The target is a two-component response regulatory protein from Bradyrhizobium.

Target sequence: MRILVVDDQKDVRAMISMVLRVNQFDVVEAGTATAGLQLFREQAFDAAIVDIYLEESNGLDLVSGLRALMPDLPVVAVSGMSAFDGAAMSDELTRVVYLQKPFRPAELMHAVELARTAVKDNKSAASLSACAG

Starting nanobody, numbered sequentially: EVQLVESGGGLVQTGGSLRLSCTASGSISSFDMMGWYRQVPGTQYELVAGISSGGSTWYEDSVKGRFTISRDNAKNTLYLQMNSLKPEDTGMYYCAGLRPYLLRPSWGQGTQVTVSS

The predicted pose of the binder on its target:
Amino acid sequence: MRILVVDDQKDVRAMISMVLRVNQFDVVEAGTATAGLQLFREQAFDAAIVDIYLEESNGLDLVSGLRALMPDLPVVAVSGMSAFDGAAMSDELTRVVYLQKPFRPAELMHAVELARTAVKDNKSAASLSACAG
Amino acid sequence: EVQLVESGGGLVQTGGSLRLSCTASGSISSFDMMGWYRQVPGTQYELVAGISSGGSTWYEDSVKGRFTISRDNAKNTLYLQMNSLKPEDTGMYYCAGLRPYLLRPSWGQGTQVTVSS
Repeated sequence: MRILVVDDQKDVRAMISMVLRVNQFDVVEAGTATAGLQLFREQAFDAAIVDIYLEESNGLDLVSGLRALMPDLPVVAVSGMSAFDGAAMSDELTRVVYLQKPFRPAELMHAVELARTAVKDNKSAASLSACAG
Repeated sequence: EVQLVESGGGLVQTGGSLRLSCTASGSISSFDMMGWYRQVPGTQYELVAGISSGGSTWYEDSVKGRFTISRDNAKNTLYLQMNSLKPEDTGMYYCAGLRPYLLRPSWGQGTQVTVSS
């Protein structure tokens, strides 16, 4: 399973990537939203972890861009700010799991599983409908 | 604050071996995960190998079967055994450790590995 990790802070990105790799995930890293979007167009990904506060852009704009290419992309959005809730943003950011920094490795792994579960429920209903037709 | 100090780098011929050591000023048992990174000048850091406190390991594809990461809590040391070295393994190698509740790794200062053809 391949995960895109986008965070402009090199040390935080290194931490996230180490946790995921030791838990047997393939990881591709990007330091900017632009690089992340380009990598996403070039390769297949099963999930994304995106920092909300990127130097050049809002990370939620990146999530919208990724979801335009893959509408059911599992996403974990990571924030270093205390909880001003991003969940009230827009409909296209539904089913995003939010994770506040700092967090433990187990919390990151749990967030990834929650994100994958959140998108599957809608997909299962659509697939069954298509088969029945 | 725990400081990490690497040693064991050097110049070696293709096919040779080196063992890197990383010694902590405090207890390495305080780290949930530790790993070795390398950087070739002009490139980004690349995780080479990682190990959890529970003993789970990970290796980058290009080093699998050649490199072995291990930790010795009694000696307060993380190791990287590097066998069958290739010129592509040349770089600065850094030890890193992740504590619970800290997002940023503790980093060593690095040790140079140079593999001549």

All structures and outcomes here are computed predictions, not measurements, and real binding may differ.

## Mutant 1: S56K, L98W, R104A

The nanobody receives S56K in CDR2, and L98W and R104A in CDR3. The starting design cannot be placed reliably on the target, so the old contacts are unknown. This variant is predicted to bind more strongly and becomes the running best.

K56 hydrogen-bonds to target N23, W98 lies against target A14, M15 and M18, and A104 grazes target D11. A broad indole ring plausibly suits that nonpolar helical surface, though no single mutation can take the credit.

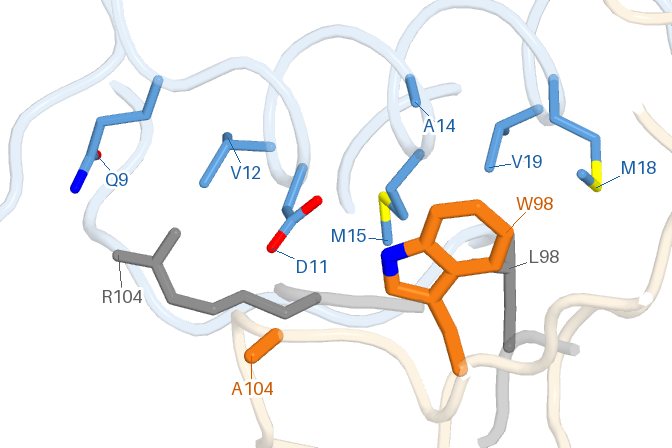
L98W and R104A near target D11, A14, M15 and M18, with old side chains gray, new ones orange and target residues blue. Only one of the repeated predictions is pictured each time, with dashes for its possible hydrogen bonds; the discussion ignores those that don't recur across predictions.

## Mutant 2: D32G, G50R

In CDR1, D32G replaces an aspartate that forms a salt bridge with target R104 and rests on target P105. In CDR2, G50R replaces a glycine that skims target M18 and V22. Together they are predicted to reduce binding sharply, and both are dropped.

The model no longer settles on a pose. Losing the charge pair could be responsible, as could forcing a long, charged arginine against a greasy surface.

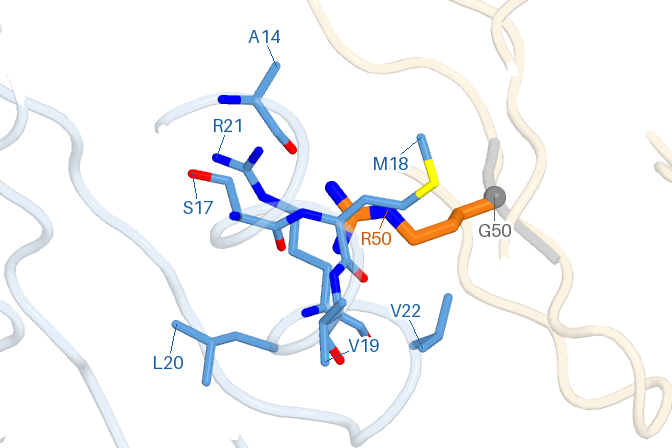
G50R, laid onto the earlier design's pose, near target M18 and V22.

## Mutant 3: A104D

The binder's A104, in CDR3, makes only glancing contact with target D11. With A104D, predicted binding comes out about equal to the running best, so alanine stays.

The new aspartate puts a negative charge near the negative D11. The expected repulsion has little apparent cost, perhaps because this position lies at the edge of the interface, where water can screen it.

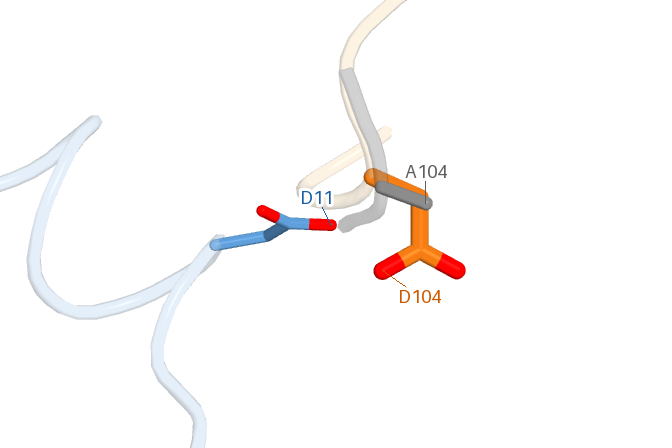
A104D beside target D11.

## Mutant 4: M33L, P105H

M33L changes a CDR1 methionine nestled against target M18, V19, V22 and P105. P105H changes the binder's own P105, a CDR3 proline resting on target D11. This variant is expected to bind much less strongly and is set aside.

No reliable pose remains. Leucine keeps position 33 hydrophobic but alters its shape, while histidine removes proline's restraint on the backbone. Either could upset the fit.

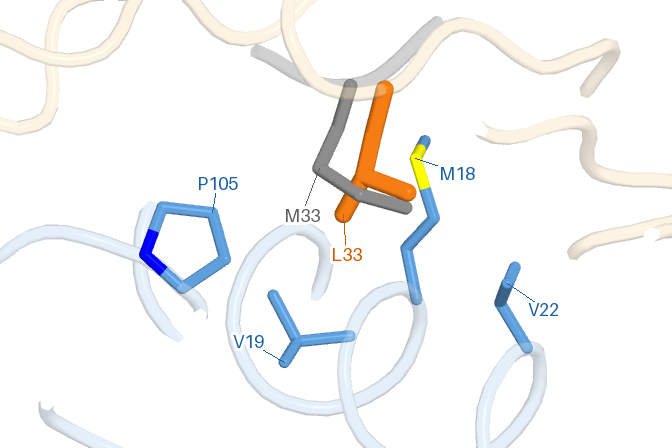
M33L among target M18, V19, V22 and P105.

## Mutant 5: L102T

The binder's L102, in CDR3, has no consistent contact with the target. In this binder, L102T is predicted to boost binding, and it joins the running best.

T102 only brushes target P102, too little to explain the gain. A smaller, more polar residue may suit a largely exposed position, or help the loop present its neighbours, Y101 and L103.

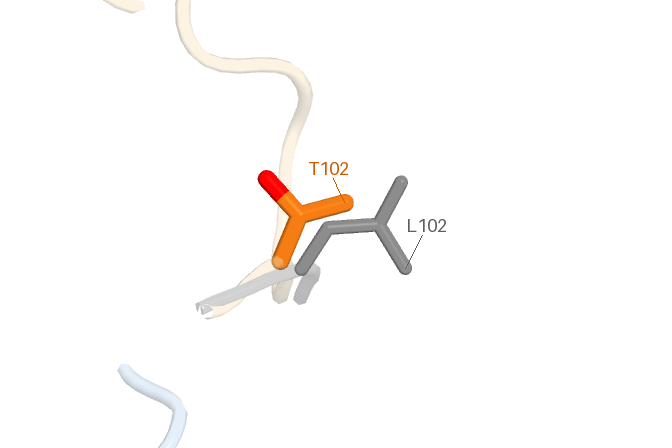
L102T, with no target residue close enough to be drawn.

## Mutant 6: T102Y

The next mutation replaces that threonine, with its light touch on target P102. With T102Y, modelled binding comes out far weaker than for the running best, so threonine stays.

Tyrosine also just grazes target P102, so the contacts leave the drop unexplained. Since threonine outperforms both leucine and tyrosine, bulk here may interfere with the shape of CDR3.

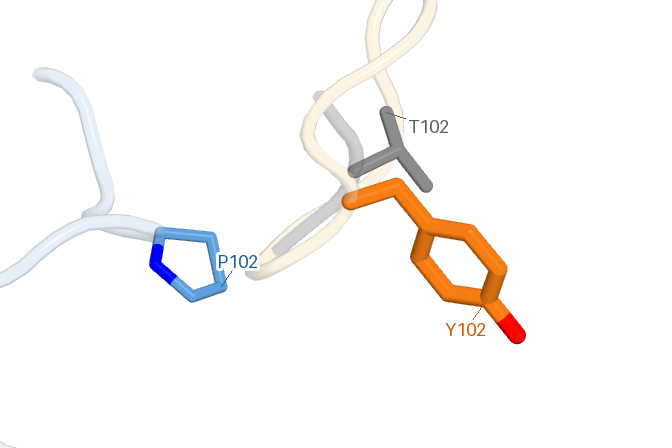
T102Y near target P102.

## Mutant 7: Y101H, P105E

The binder's Y101, in CDR3, lies against target P102, F103, R104 and E107, and hydrogen-bonds to E107. Y101H is paired with P105E, which replaces the proline on target D11. This variant is predicted to bind much less strongly, and neither mutation is kept.

The pose becomes uncertain. Histidine may be too short to reproduce tyrosine's contacts, while glutamate both removes the proline ring and brings negative charge toward D11. Their effects cannot be separated.

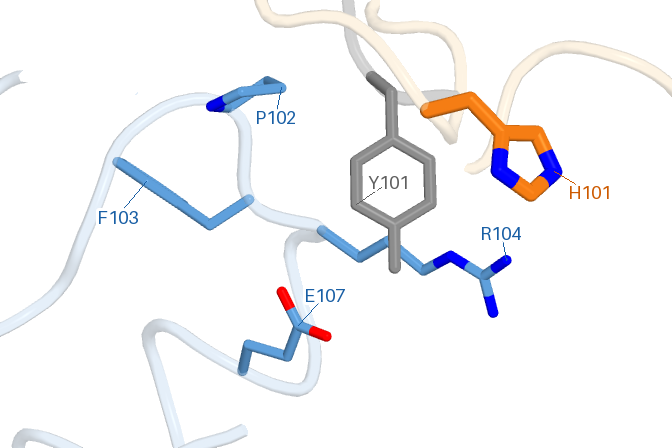
Y101H beside target P102, F103, R104 and E107.

## Mutant 8: P105I

Here the binder's proline on target D11 is changed alone. P105I is predicted to reduce binding greatly and is discarded.

Isoleucine still sits on D11, but contacts shift elsewhere. W98 loses target A14 and M18, and Y101 loses target F103, while M33 picks up target M15. This suggests that proline holds CDR3 in a shape that seats its aromatic residues. Its loss may also have contributed in mutants 4 and 7.

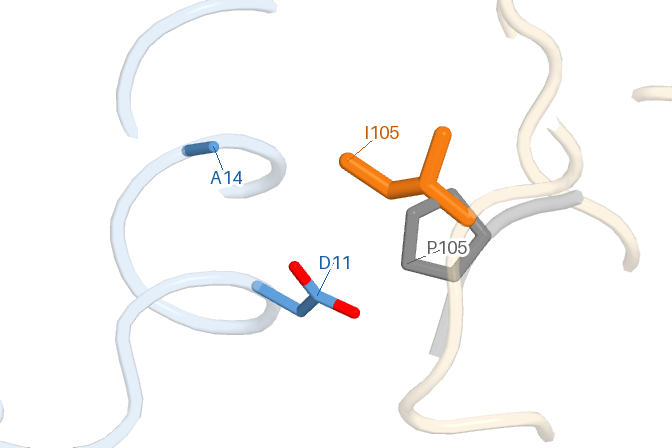
P105I near target D11 and A14.

## Mutant 9: Y101T, L103V

Y101T replaces the tyrosine that spans target P102 to R104 and bonds to E107. L103V shortens a CDR3 leucine that contacts target V12, K101 and P102. With both, computed binding comes out weaker than for the running best, which stands.

T101 retains only a faint contact with target P102. V103 keeps target V12 and P102 but no longer reaches K101. Both smaller side chains cover less of the target, which likely accounts for the loss.

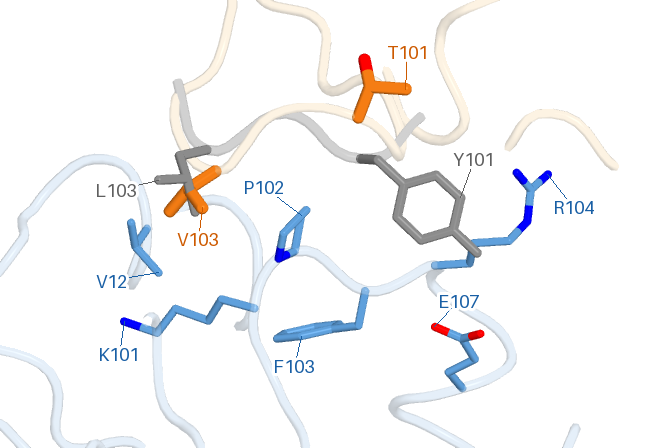
L103V and Y101T near target V12, K101, P102, F103, R104 and E107.

## Mutant 10: I51F, Y101L

I51F enlarges a CDR2 residue that skims target V22, and Y101L again replaces the tyrosine bonded to target E107. This variant is expected to bind less strongly and is not carried forward.

F51 stays at the fringe of V22. L101 still covers target P102, F103 and R104 but loses E107, and the salt bridge from the binder's D32 to target R104 disappears. Leucine seems to supply some of tyrosine's packing without its polar reach, although I51F may share the blame.

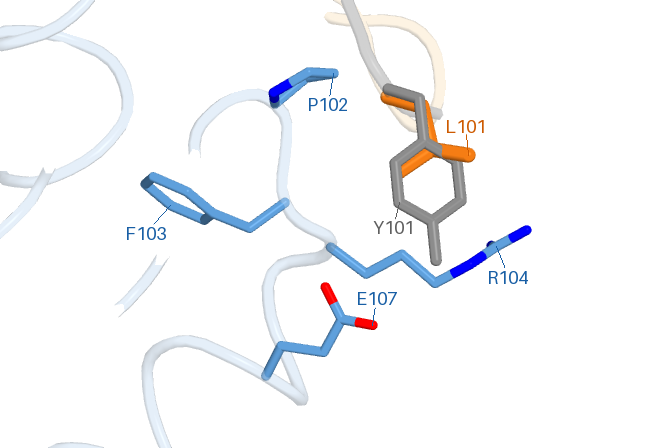
Y101L beside target P102, F103, R104 and E107.

## Mutant 11: G35K, P100F, T102N

G35K changes a CDR1 glycine just touching target M18. In CDR3, P100F replaces a proline lying against target R104, and T102N replaces the threonine near target P102. The combination is predicted to reduce binding severely, and all three are dropped.

The model finds no dependable pose. Lysine may lack room beside M18, and losing the proline may loosen CDR3. The effect of asparagine cannot be read separately.

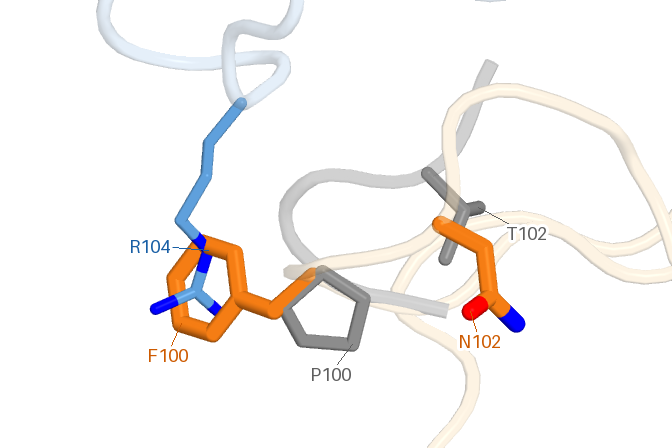
P100F and T102N, laid onto the earlier design's pose, near target R104.

## Mutant 12: G35I, K56Q, P100Q

G35I and P100Q revisit the glycine near target M18 and the proline on target R104, while K56Q replaces the lysine that hydrogen-bonds to target N23. With these, predicted binding comes out far weaker than for the running best, so none is kept.

Again the nanobody cannot be placed reliably. This mutant and the previous one both add bulk at 35 and remove P100, which casts suspicion on those changes without isolating either.

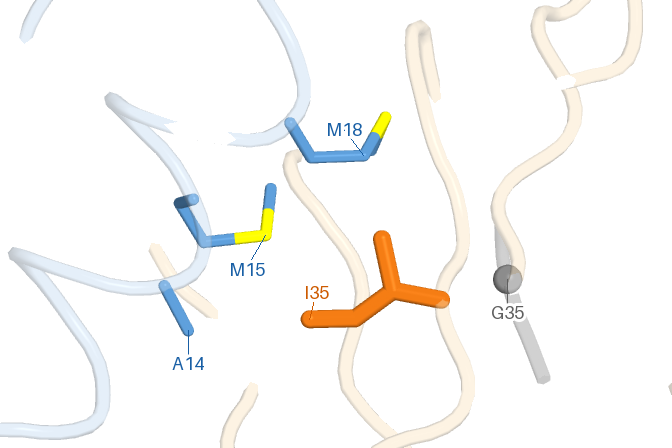
G35I near target A14, M15 and M18.

## Mutant 13: M33I, I51M

M33I changes the methionine lying against target M18, V19, V22 and P105, and I51M changes the isoleucine at the edge of target V22. This variant is predicted to bind more strongly and becomes the running best.

I33 keeps M18, V19 and V22 but gives up target P105, while M51 still only skims V22. The backbone of the binder's T57 gains a hydrogen bond to target Q24. The pair may let CDR2 settle more closely, though which mutation matters is unresolved.

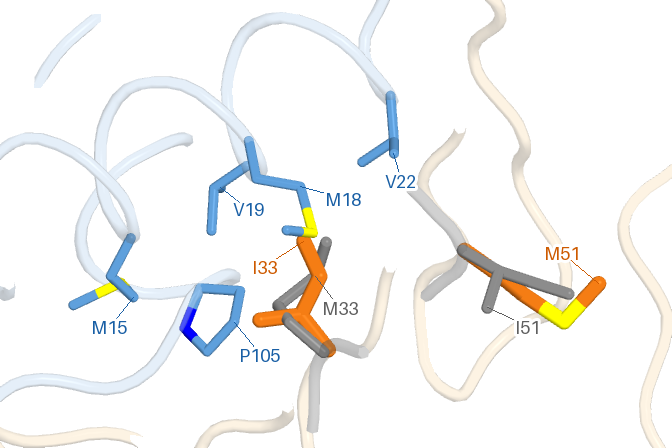
M33I and I51M near target M15, M18, V19, V22 and P105.

## Mutant 14: D32Y, T57I, W98A

D32Y replaces the salt-bridge partner of target R104, T57I changes the residue whose backbone bonds to target Q24, and W98A removes the ring lying on target A14, M15 and M18. Together they are predicted to reduce binding sharply and are discarded.

Y32 rests on target P105 without the salt bridge, I57 merely grazes Q24, and A98 keeps only M15. The binder's Y101 stops packing against target E107, and L103 loses target V12. New hydrogen bonds, from the binder's Y37 to the backbone of target A14 and from its W107 to target D11, apparently cannot compensate.

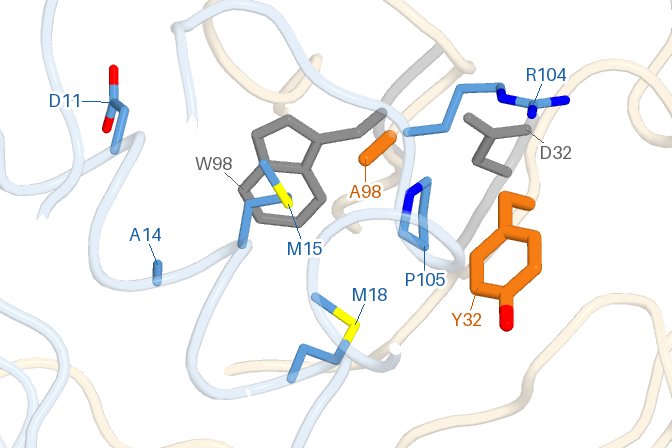
W98A and D32Y near target A14, M15, M18, R104 and P105.

## Mutant 15: D32N

The binder's D32, paired with target R104 and resting on target P105, is now changed alone. With D32N, computed binding comes out far weaker than for the running best, so aspartate stays.

No trustworthy pose emerges. Asparagine is nearly the same size as aspartate but neutral, which points to the charge as the important feature. That reading also fits the results with glycine and tyrosine here.

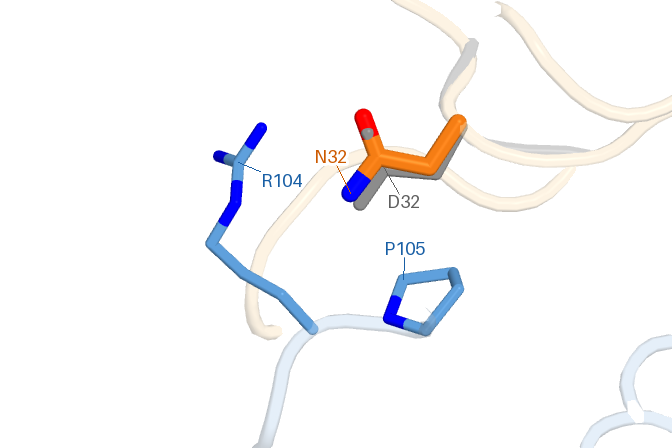
D32N beside target R104 and P105.

## Mutant 16: W58V

The binder's W58, in CDR2, lies against target R21 and V22. The W58V variant is expected to bind much less strongly and is not kept.

Valine still contacts both residues, but the hydrogen bond from T57's backbone to target Q24 is lost. Tryptophan's broad face likely covers the arginine and valine more fully and helps hold CDR2 in place.

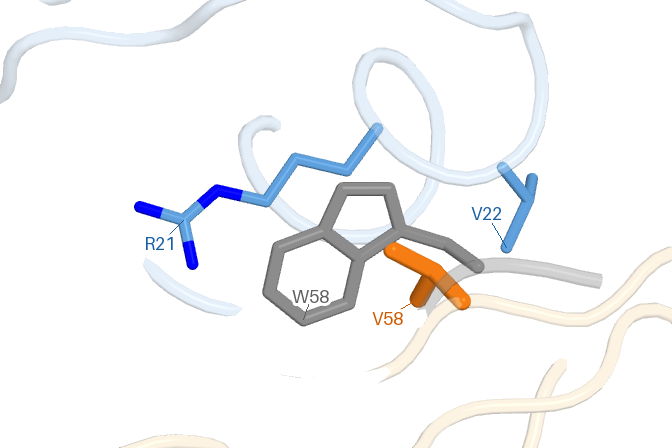
W58V beside target R21 and V22.

## What this target wants from a binder

The best design overall is mutant 13, which carries M33I, I51M, S56K, L98W, L102T and R104A. It has a confidently modelled interface and is predicted to bind far more strongly than the starting nanobody.

Final sequence: EVQLVESGGGLVQTGGSLRLSCTASGSISSFDIMGWYRQVPGTQYELVAGMSSGGKTWYEDSVKGRFTISRDNAKNTLYLQMNSLKPEDTGMYYCAGWRPYTLAPSWGQGTQVTVSS

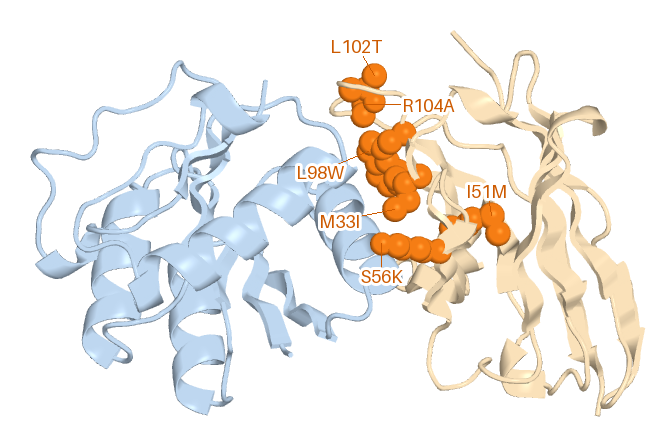
The final complex, with the target pale blue, the binder pale orange and side chains that differ from the start as orange spheres.

The predictions favor hydrophobic cover for the target helix running from A14 to V22. The binder supplies it with W98, I33 and the framework residues Y37 and L47, all meeting target M18, and with a large aromatic, W58, over target R21 and V22. Just beyond, the binder's K56 touches V22 and hydrogen-bonds to N23, while T57's backbone bonds to Q24.

Around the target's K101 to R104 loop, they favor a negative charge at binder position 32 to meet R104, a tyrosine at 101 to cover the loop and reach E107, and a leucine at 103 to bridge to V12. CDR3 fares best with a small, polar threonine at 102 and a proline at 105, while 104 accepts alanine or aspartate.

The clearest changes to avoid are neutralizing the binder's D32, shrinking W58, replacing its P105 and putting a bulky residue at 102. Shrinking W98 or Y101, replacing P100 and enlarging G35 or G50 also look unfavorable in the predictions, though each appears only alongside other mutations.